# Redesigning a minibinder against an EnvC family protein

The target is a murein hydrolase activator EnvC family protein from Roseobacteraceae, possibly a single domain of it.

Target sequence: PVAIEAAPLPPATGGGPTPPAPPAAAPEPEPEPAATSRFVRPLDGPILRPYSASNEGIDISAAPGTTVRAAGDGEVAAITQDTDRVPILVIRHADGLLTVYANIRNISVSRGDAVSRGQAVAEVADGDPAFLHFEVRRGFEAVDPDRFLP

Starting binder: PKLSARKRKEIRTLARKVLEEYRKNGDDDEVTVEVDFPDDDKVFYIDVDLEDEDAEEAEDILAIILDILLRRQQ

The predicted pose of the binder on its target:
Amino acid sequence: PVAIEAAPLPPATGGGPTPPAPPAAAPEPEPEPAATSRFVRPLDGPILRPYSASNEGIDISAAPGTTVRAAGDGEVAAITQDTDRVPILVIRHADGLLTVYANIRNISVSRGDAVSRGQAVAEVADGDPAFLHFEVRRGFEAVDPDRFLP
Amino acid sequence: PKLSARKRKEIRTLARKVLEEYRKNGDDDEVTVEVDFPDDDKVFYIDVDLEDEDAEEAEDILAIILDILLRRQQ
């Protein structure tokens, strides 16, 4: 049996029944592992020259055109325009740290841009050998990048 | 190879003087700095952010870039 109300209802106001809940979402894949280091490696490759008395950073071997990634969240602080067309990129980070990317080409960011950890920012330039020169600086002081990398 | 401690001090002093000159001559938030290395017959152009909150950082960044450029000359 159906019960019918004698009085007409006013026009429907907003707030009808909620639609059925959507299907339970599967857990999102979390491909981003929990970072165990302050920075990620800007490039995977063999170390040609480590941090030492003769090197202010590390030189990471890779073929020209290999993607260079920002080591961490930050902001582009400087980009050089040198006559050799081999620019240098500097990214500022929290805690007074700077990361420096040299021997690069095809920089895809501009000064003042925010960057995310792991974001592609440039490519390894031509060279013999070809490599990324990567520094971590606290102010002007170079520090061993391995202290900050996985 | 790393530059000598004396050369690095000269770079810091140069960076400070260059940025001070640009601040006096303009009110732009960013400038292109031309750095001439007459001993090496090379000229470099560096885009620098002159925002006042980052004055010491800008000096450090310019000095870092100069350090790298001098070490990379061949």

All structures and outcomes here are model predictions, and experiments might show different effects on binding.

## Round 1

What happens with D49N, D60S, I61L and R72F? In the binder, Asp49 grazes target Arg92 and Arg111, and Arg72 grazes Asn103. Asp60 lies against target Gly139 and Phe140, and Ile61 against Val90 and Leu98.

The ranking is essentially unchanged, so the starting design stays. The pose shifts and Phe72 meets target Val86, Asn103, Phe131 and His133, but binder Ser60 and Lys2 lose contacts. These changes may cancel.

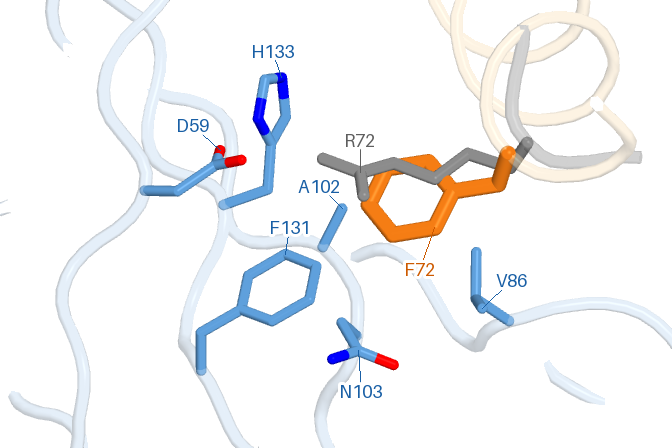
R72F near target Val86, Asn103, Phe131 and His133, with the old side chain gray, the new one orange and target residues blue. Each close-up shows one of several predicted models, with close polar atoms joined by dashes; the discussion ignores those that don't recur across predictions.

## Round 2

How do D47M, V48E and D60M fare? Binder Asp47 pairs its backbone with target Ile79 and hydrogen-bonds to Gln81. Val48 brushes target Arg111, while Asp60 rests on Gly139 and Phe140.

This is a predicted loss. Met60 keeps its neighbors, but Met47 and Glu48 make no lasting contact. Disrupted strand pairing is a plausible cause.

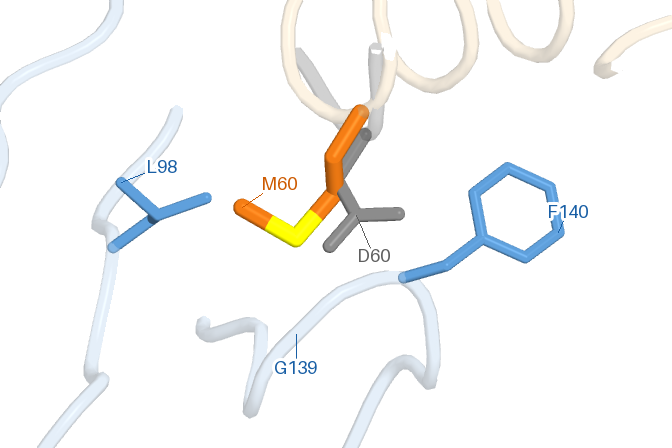
D60M beside target Leu98, Gly139 and Phe140.

## Round 3

What about K2R, R12E and Y45N? Binder Lys2 runs along target Ser52 to Glu56, forming a salt bridge with the latter. Arg12 touches target Phe140, and Tyr45 pairs with the Gln81 backbone.

The variant ranks lower. Glu12 and Asn45 preserve their contacts, but Arg2 disengages, suggesting that positive charge alone cannot hold this loop in place.

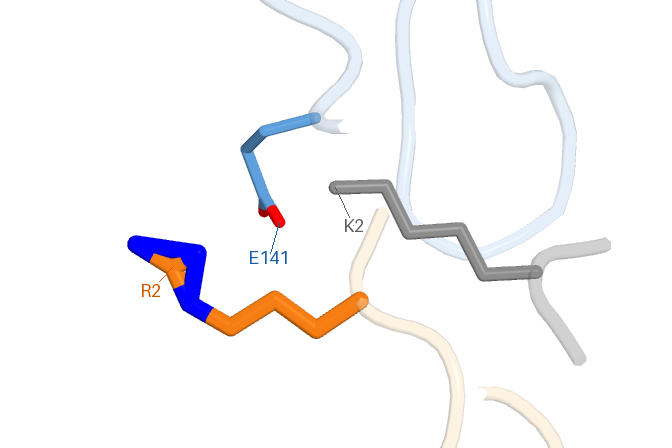
K2R near target Glu141, with the old binder laid onto the new pose.

## Round 4

Where do I46Q, D60Y and I65M lead? Binder Ile46 and Ile65 both touch target Thr80, Ile65 also meets Val90, and Asp60 covers Gly139 and Phe140.

They are predicted to destabilize the complex. Gln46 and Tyr60 keep the same partners, and Met65 adds target Ala78, Ile79 and Ile88. However, binder Glu30 loses its salt bridge to target Arg111, which may offset the extra packing.

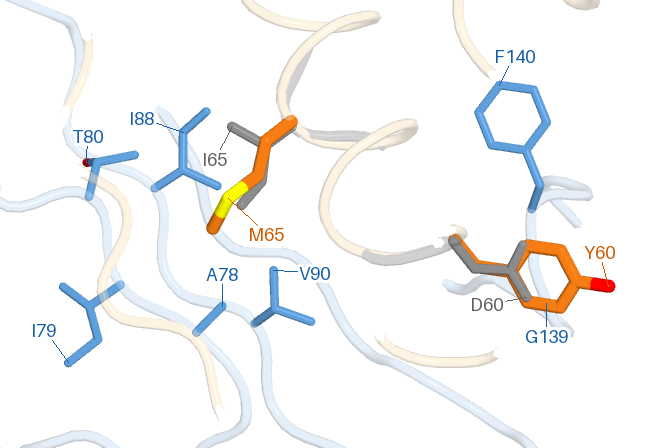
I65M and D60Y among target Ala78, Ile79, Thr80, Ile88, Val90, Gly139 and Phe140.

## Round 5

What follows from V48M, E53M and D67Y? Binder Val48 skims target Arg111, and Glu53 has no stable partner. Asp67 touches target Phe140 and bridges to Arg137, but sits near the like-charged Glu56.

The predicted gain is large, and all three mutations carry forward in the best design so far. Tyr67 hydrogen-bonds to target Glu56, Met53 leans on Arg92, and Met48 makes only light contact. Binder Val31 and Thr32 gain hydrogen bonds to target Arg111. Relief of charge repulsion probably helps, though no mutation is tested alone.

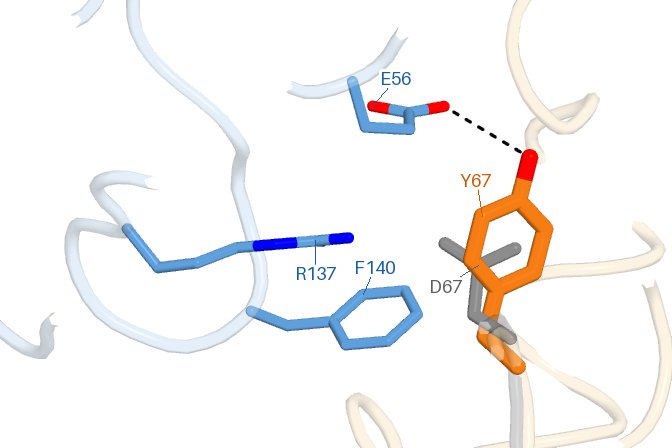
D67Y beside target Glu56, Arg137 and Phe140.

## Round 6

How does the new design take M48E, D49L, E57M and D60Y? Binder Met48 skims target Ala77, Ala78 and Arg111, and Asp49 pairs with the Ala77 backbone. Glu57 bridges to target Arg92, and Asp60 meets Gly139 and Phe140.

It ranks far lower. Glu48 now pairs with target Ile79 and binder Leu50 with Ala77, suggesting that the strand has slipped. Met57 reaches target Leu98 but cannot form the salt bridge.

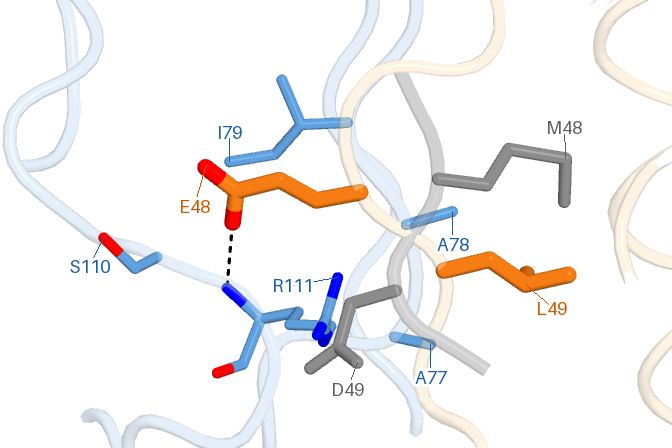
M48E and D49L along target Ala77, Ala78, Ile79, Ser110 and Arg111, with the old binder laid onto the new pose.

## Round 7

What do E30Y, D40Q and I64Y bring? Binder Glu30 and Asp40 form salt bridges with target Arg111 and Arg85, respectively. Ile64 sits against target Arg137 and Phe140.

They bring a large predicted loss. Tyr64 adds hydrogen bonds to target Glu135 and Arg137, but the pose shifts and both salt bridges vanish. Neutral side chains probably suit those two arginines less well.

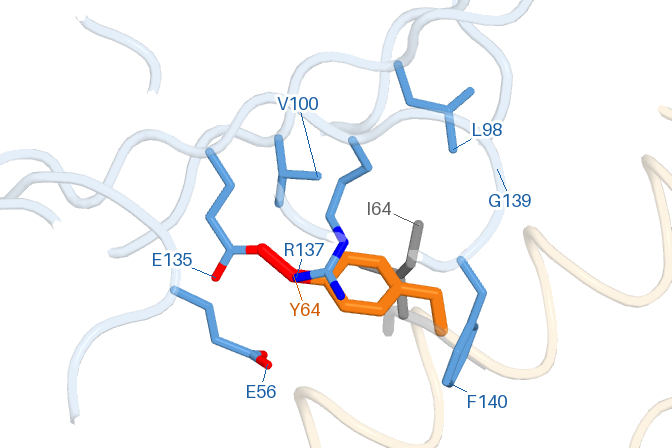
I64Y among target Glu56, Val100, Glu135, Arg137 and Phe140.

## Round 8

And D29N, K42L and Q73A? Binder Asp29 has no regular partner, Lys42 bridges to target Asp84, and Gln73 grazes Arg85.

This set ranks lower. Leu42 exchanges the salt bridge for contact with target Arg85, and binder Asp49 and Asp52 approach target Glu75. Poorer charge matching may be responsible.

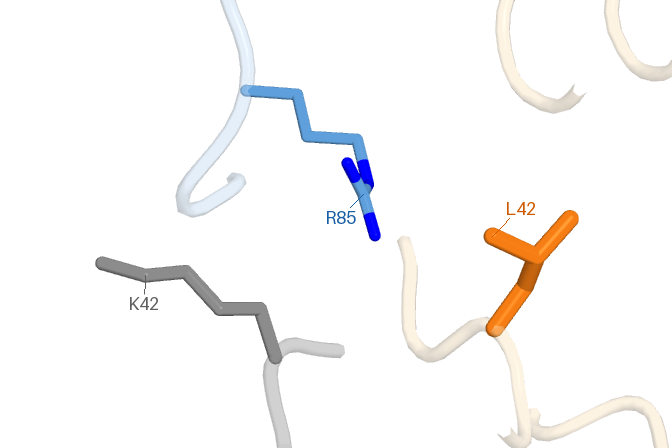
K42L near target Arg85, with the old binder laid onto the new pose.

## Round 9

What is the effect of D47I, I64L, Y67K and R72W? Binder Asp47 bonds to target Ile79, Gln81 and Arg111, while Ile64 touches Arg137 and Phe140. Tyr67 hydrogen-bonds to target Glu56, and Arg72 to the Val86 backbone.

They are predicted to destabilize the complex greatly. Ile47 keeps only its backbone bond and packing, and Trp72 largely disengages. Lys67 bridges to target Glu56 but lies near Arg137. With opposite charges adjacent here, neutral tyrosine may be the better compromise.

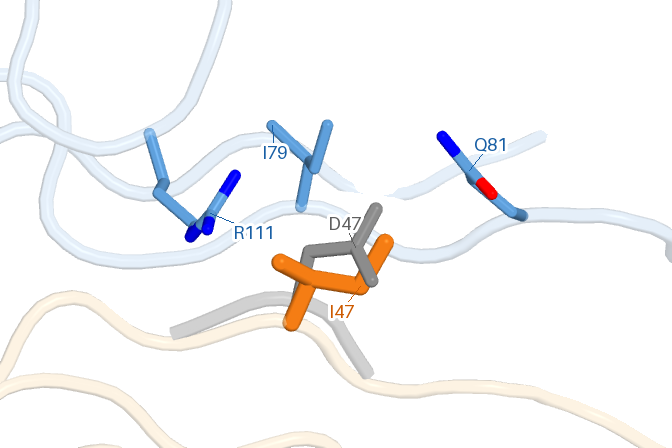
D47I beside target Ile79, Gln81 and Arg111.

## Round 10

How does the interface respond to I65W, R72W and Q73D? Binder Ile65 touches target Ile88 and Val90, Arg72 engages Val86 and Ile88, and Gln73 brushes Arg85.

A predicted loss results. Both tryptophans find broad contact, with Trp72 reaching target Phe131 and His133, yet binder Glu30 and Val31 lose their bonds to target Arg111. The added bulk may disturb the binder's seating.

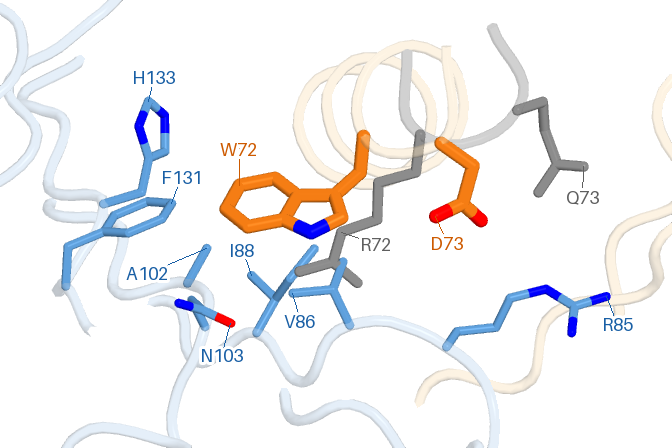
R72W and Q73D near target Arg85, Val86, Asn103, Phe131 and His133.

## Round 11

What comes of P1N, I46F and M48V? All three binder residues make glancing contacts: Pro1 with target Ala53 and Ser54, Ile46 with Ala78 to Thr80, and Met48 with Ala77, Ala78 and Arg111.

The design ranks lower. Phe46 settles against target Thr80, while binder Asp49 replaces Glu30 as a salt-bridge partner of target Arg111. The rearranged strand may fit less well.

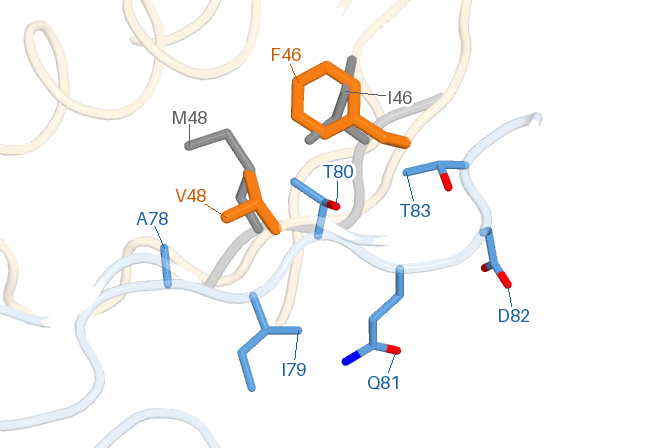
I46F and M48V along target Ala78 to Thr83, with the old binder laid onto the new pose.

## Round 12

How do P1K, T32A, I61V and I64K compare? Binder Pro1 skims target Ala53 and Ser54, and Thr32 hydrogen-bonds to Arg111. Ile61 meets target Val90 and Leu98, and Ile64 meets Arg137 and Phe140.

The predicted loss is large. Val61 keeps its partners, but Ala32 has no hydroxyl to offer. Lys64 bridges to target Glu56 and Glu135 while leaving Phe140 and crowding the positive Arg137, probably a poor exchange.

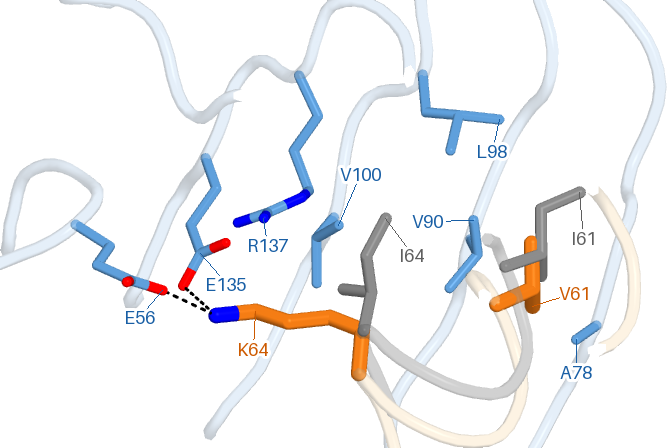
I64K and I61V among target Glu56, Val90, Leu98, Glu135 and Arg137.

## Round 13

What changes with K2G, R12L, K24R and M48V? Binder Lys2 engages target Tyr51, Ala53 and Glu56, and Arg12 touches Phe140. Lys24 has no steady partner, and Met48 only skims the target.

The variant ranks much lower. Gly2 retains just a backbone bond to target Ala53, while the other three change little. The missing lysine side chain may matter, as may the lost bonds from binder Val31 and Thr32 to target Arg111.

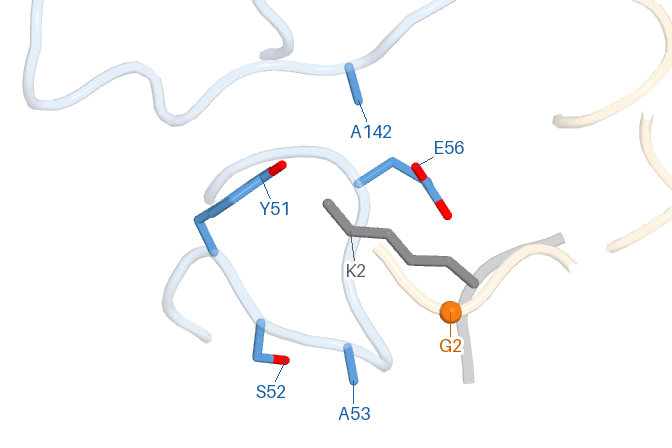
K2G near target Tyr51, Ser52, Ala53 and Glu56.

## Round 14

What should we expect from T32I, F44Y and Y45E? Binder Thr32 bonds to target Arg111, Phe44 touches Arg85, and Tyr45 both pairs with and rests against Gln81.

These are predicted to destabilize the complex. Tyr44 moves to target Thr83, Glu45 keeps only the backbone bond, and Ile32 loses contact. As with alanine, the absent hydroxyl at position 32 may contribute.

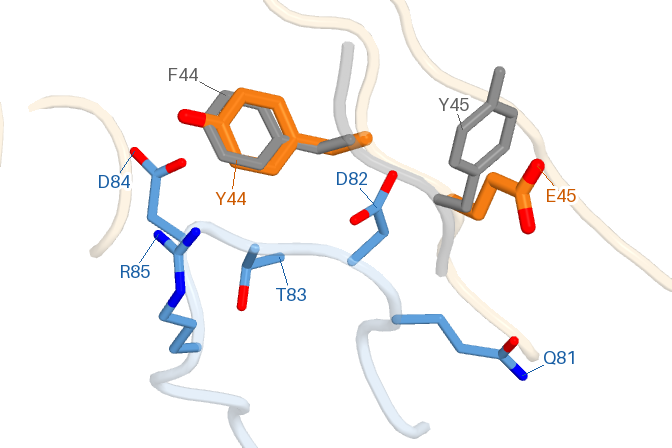
Y45E and F44Y along target Gln81 to Arg85.

## Round 15

Where do R8M, D52L and R71I leave us? Binder Arg8 lies on target Phe140, the Asp52 backbone bonds to Arg92, and Arg71 grazes Ser54.

We get a predicted loss. All three contacts fade or disappear. Arginine's long, flat-tipped side chain may suit the Phe140 ring better than methionine does.

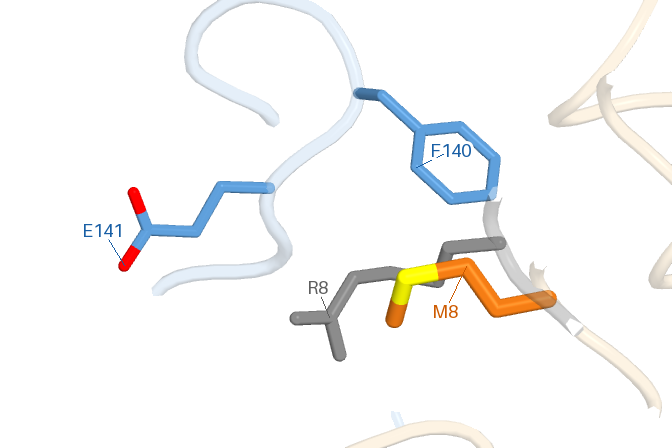
R8M beside target Phe140 and Glu141.

## Round 16

What do R8K, K42L and I65L do? Binder Arg8 rests on target Phe140, Lys42 bridges to Asp84, and Ile65 touches Ile88 and Val90.

Together they rank far lower. Leu65 adds target Thr80, but Lys8 slips almost off Phe140 and Leu42 forfeits the salt bridge. Those two losses echo earlier rounds and are the likelier causes.

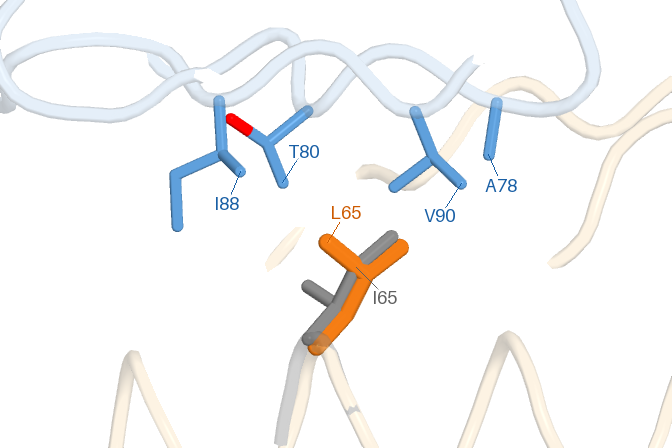
I65L among target Ala78, Thr80, Ile88 and Val90.

## Round 17

How about T32Q, M53H and D60H? Binder Thr32 bonds to target Arg111, Met53 leans on Arg92, and Asp60 meets Gly139 and Phe140.

The outcome is a predicted loss. His60 keeps its partners, but Gln32 and His53 disengage. Glutamine can hydrogen-bond, so threonine's short reach may matter as well as its polarity.

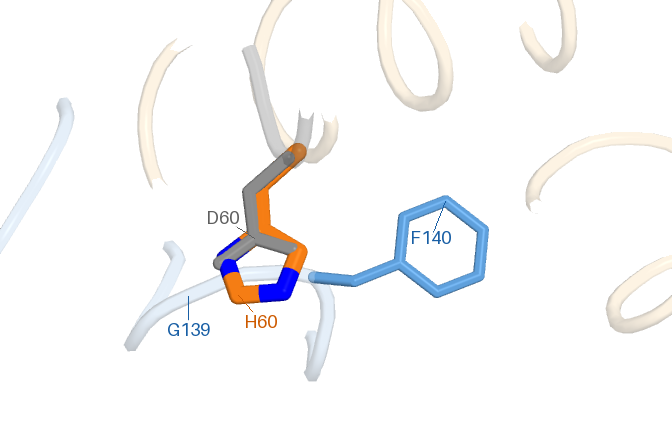
D60H beside target Gly139 and Phe140.

## Round 18

What results from I61V, I65L, I68V and R71K? On the binder's second helix, Ile61 touches target Val90 and Leu98, Ile65 touches Ile88 and Val90, Ile68 touches Ile88, and Arg71 brushes Ser54.

They are predicted to stabilize the complex, and all four are kept. The pose shifts: Val61 reaches target Ala77, Leu65 adds Thr80, Val68 stays on Ile88, and Lys71 bridges to Glu56. Smaller side chains may let the helix settle better. I61V and I65L also appeared in lower-ranked designs, so their value may depend on the accompanying mutations.

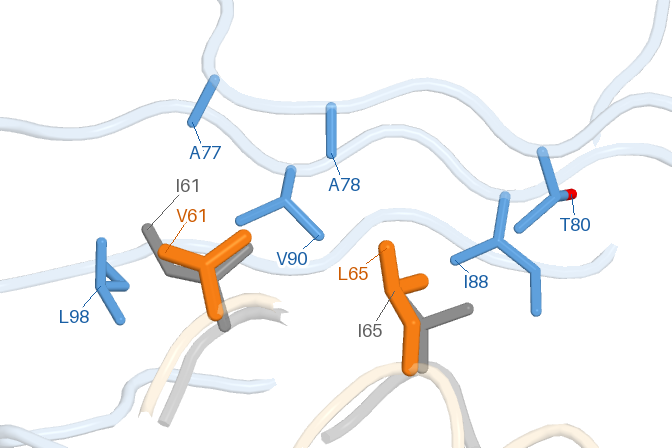
I65L and I61V among target Ala77, Thr80, Ile88, Val90 and Leu98, with the old binder laid onto the new pose.

## What this target wants

The best design overall combines V48M, E53M and D67Y with I61V, I65L, I68V and R71K. It ranks far higher than the start, with a confidently predicted interface.

Final binder: PKLSARKRKEIRTLARKVLEEYRKNGDDDEVTVEVDFPDDDKVFYIDMDLEDMDAEEAEDVLAILLYVLLKRQQ

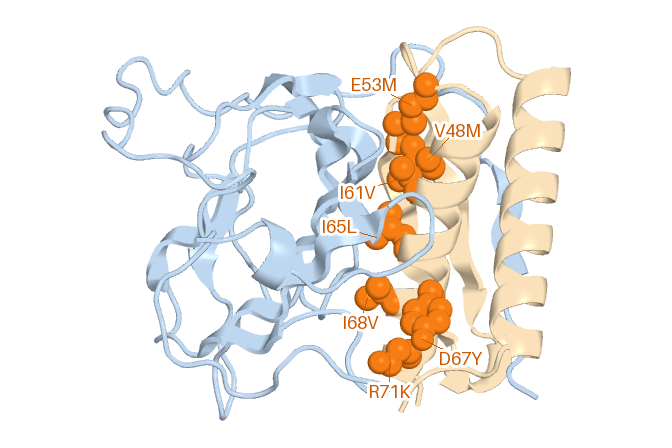
The final complex, with the target pale blue, the binder pale orange and side chains that differ from the start as orange spheres.

The predictions favor backbone pairing of binder positions 45, 47 and 49 with target Gln81, Ile79 and Ala77. They also favor binder Glu30, Thr32 and Asp47 as acidic or short polar partners for target Arg111. The binder's Val31 backbone bond to that arginine disappears in every lower-ranked variant after Round 5. In the final model, the binder's first strand also pairs with target Glu5, Ala7 and Leu9.

On the second helix, they favor modest aliphatic side chains at binder positions 61, 64, 65 and 68, covering target Ile88, Val90, Leu98 and Phe140. Target Glu56 appears suited to binder Lys2, Tyr67 and Lys71, target Arg92 to binder Met53 and Glu57, and target Phe140 to binder Arg8.

The predictions argue against charges at binder positions 64 and 67, where target Glu56 and Arg137 lie close together. They also disfavor trading salt bridges for hydrophobic contact, or adding bulk merely to touch more of the target. Since every round changes several residues, these preferences remain inferences about combinations.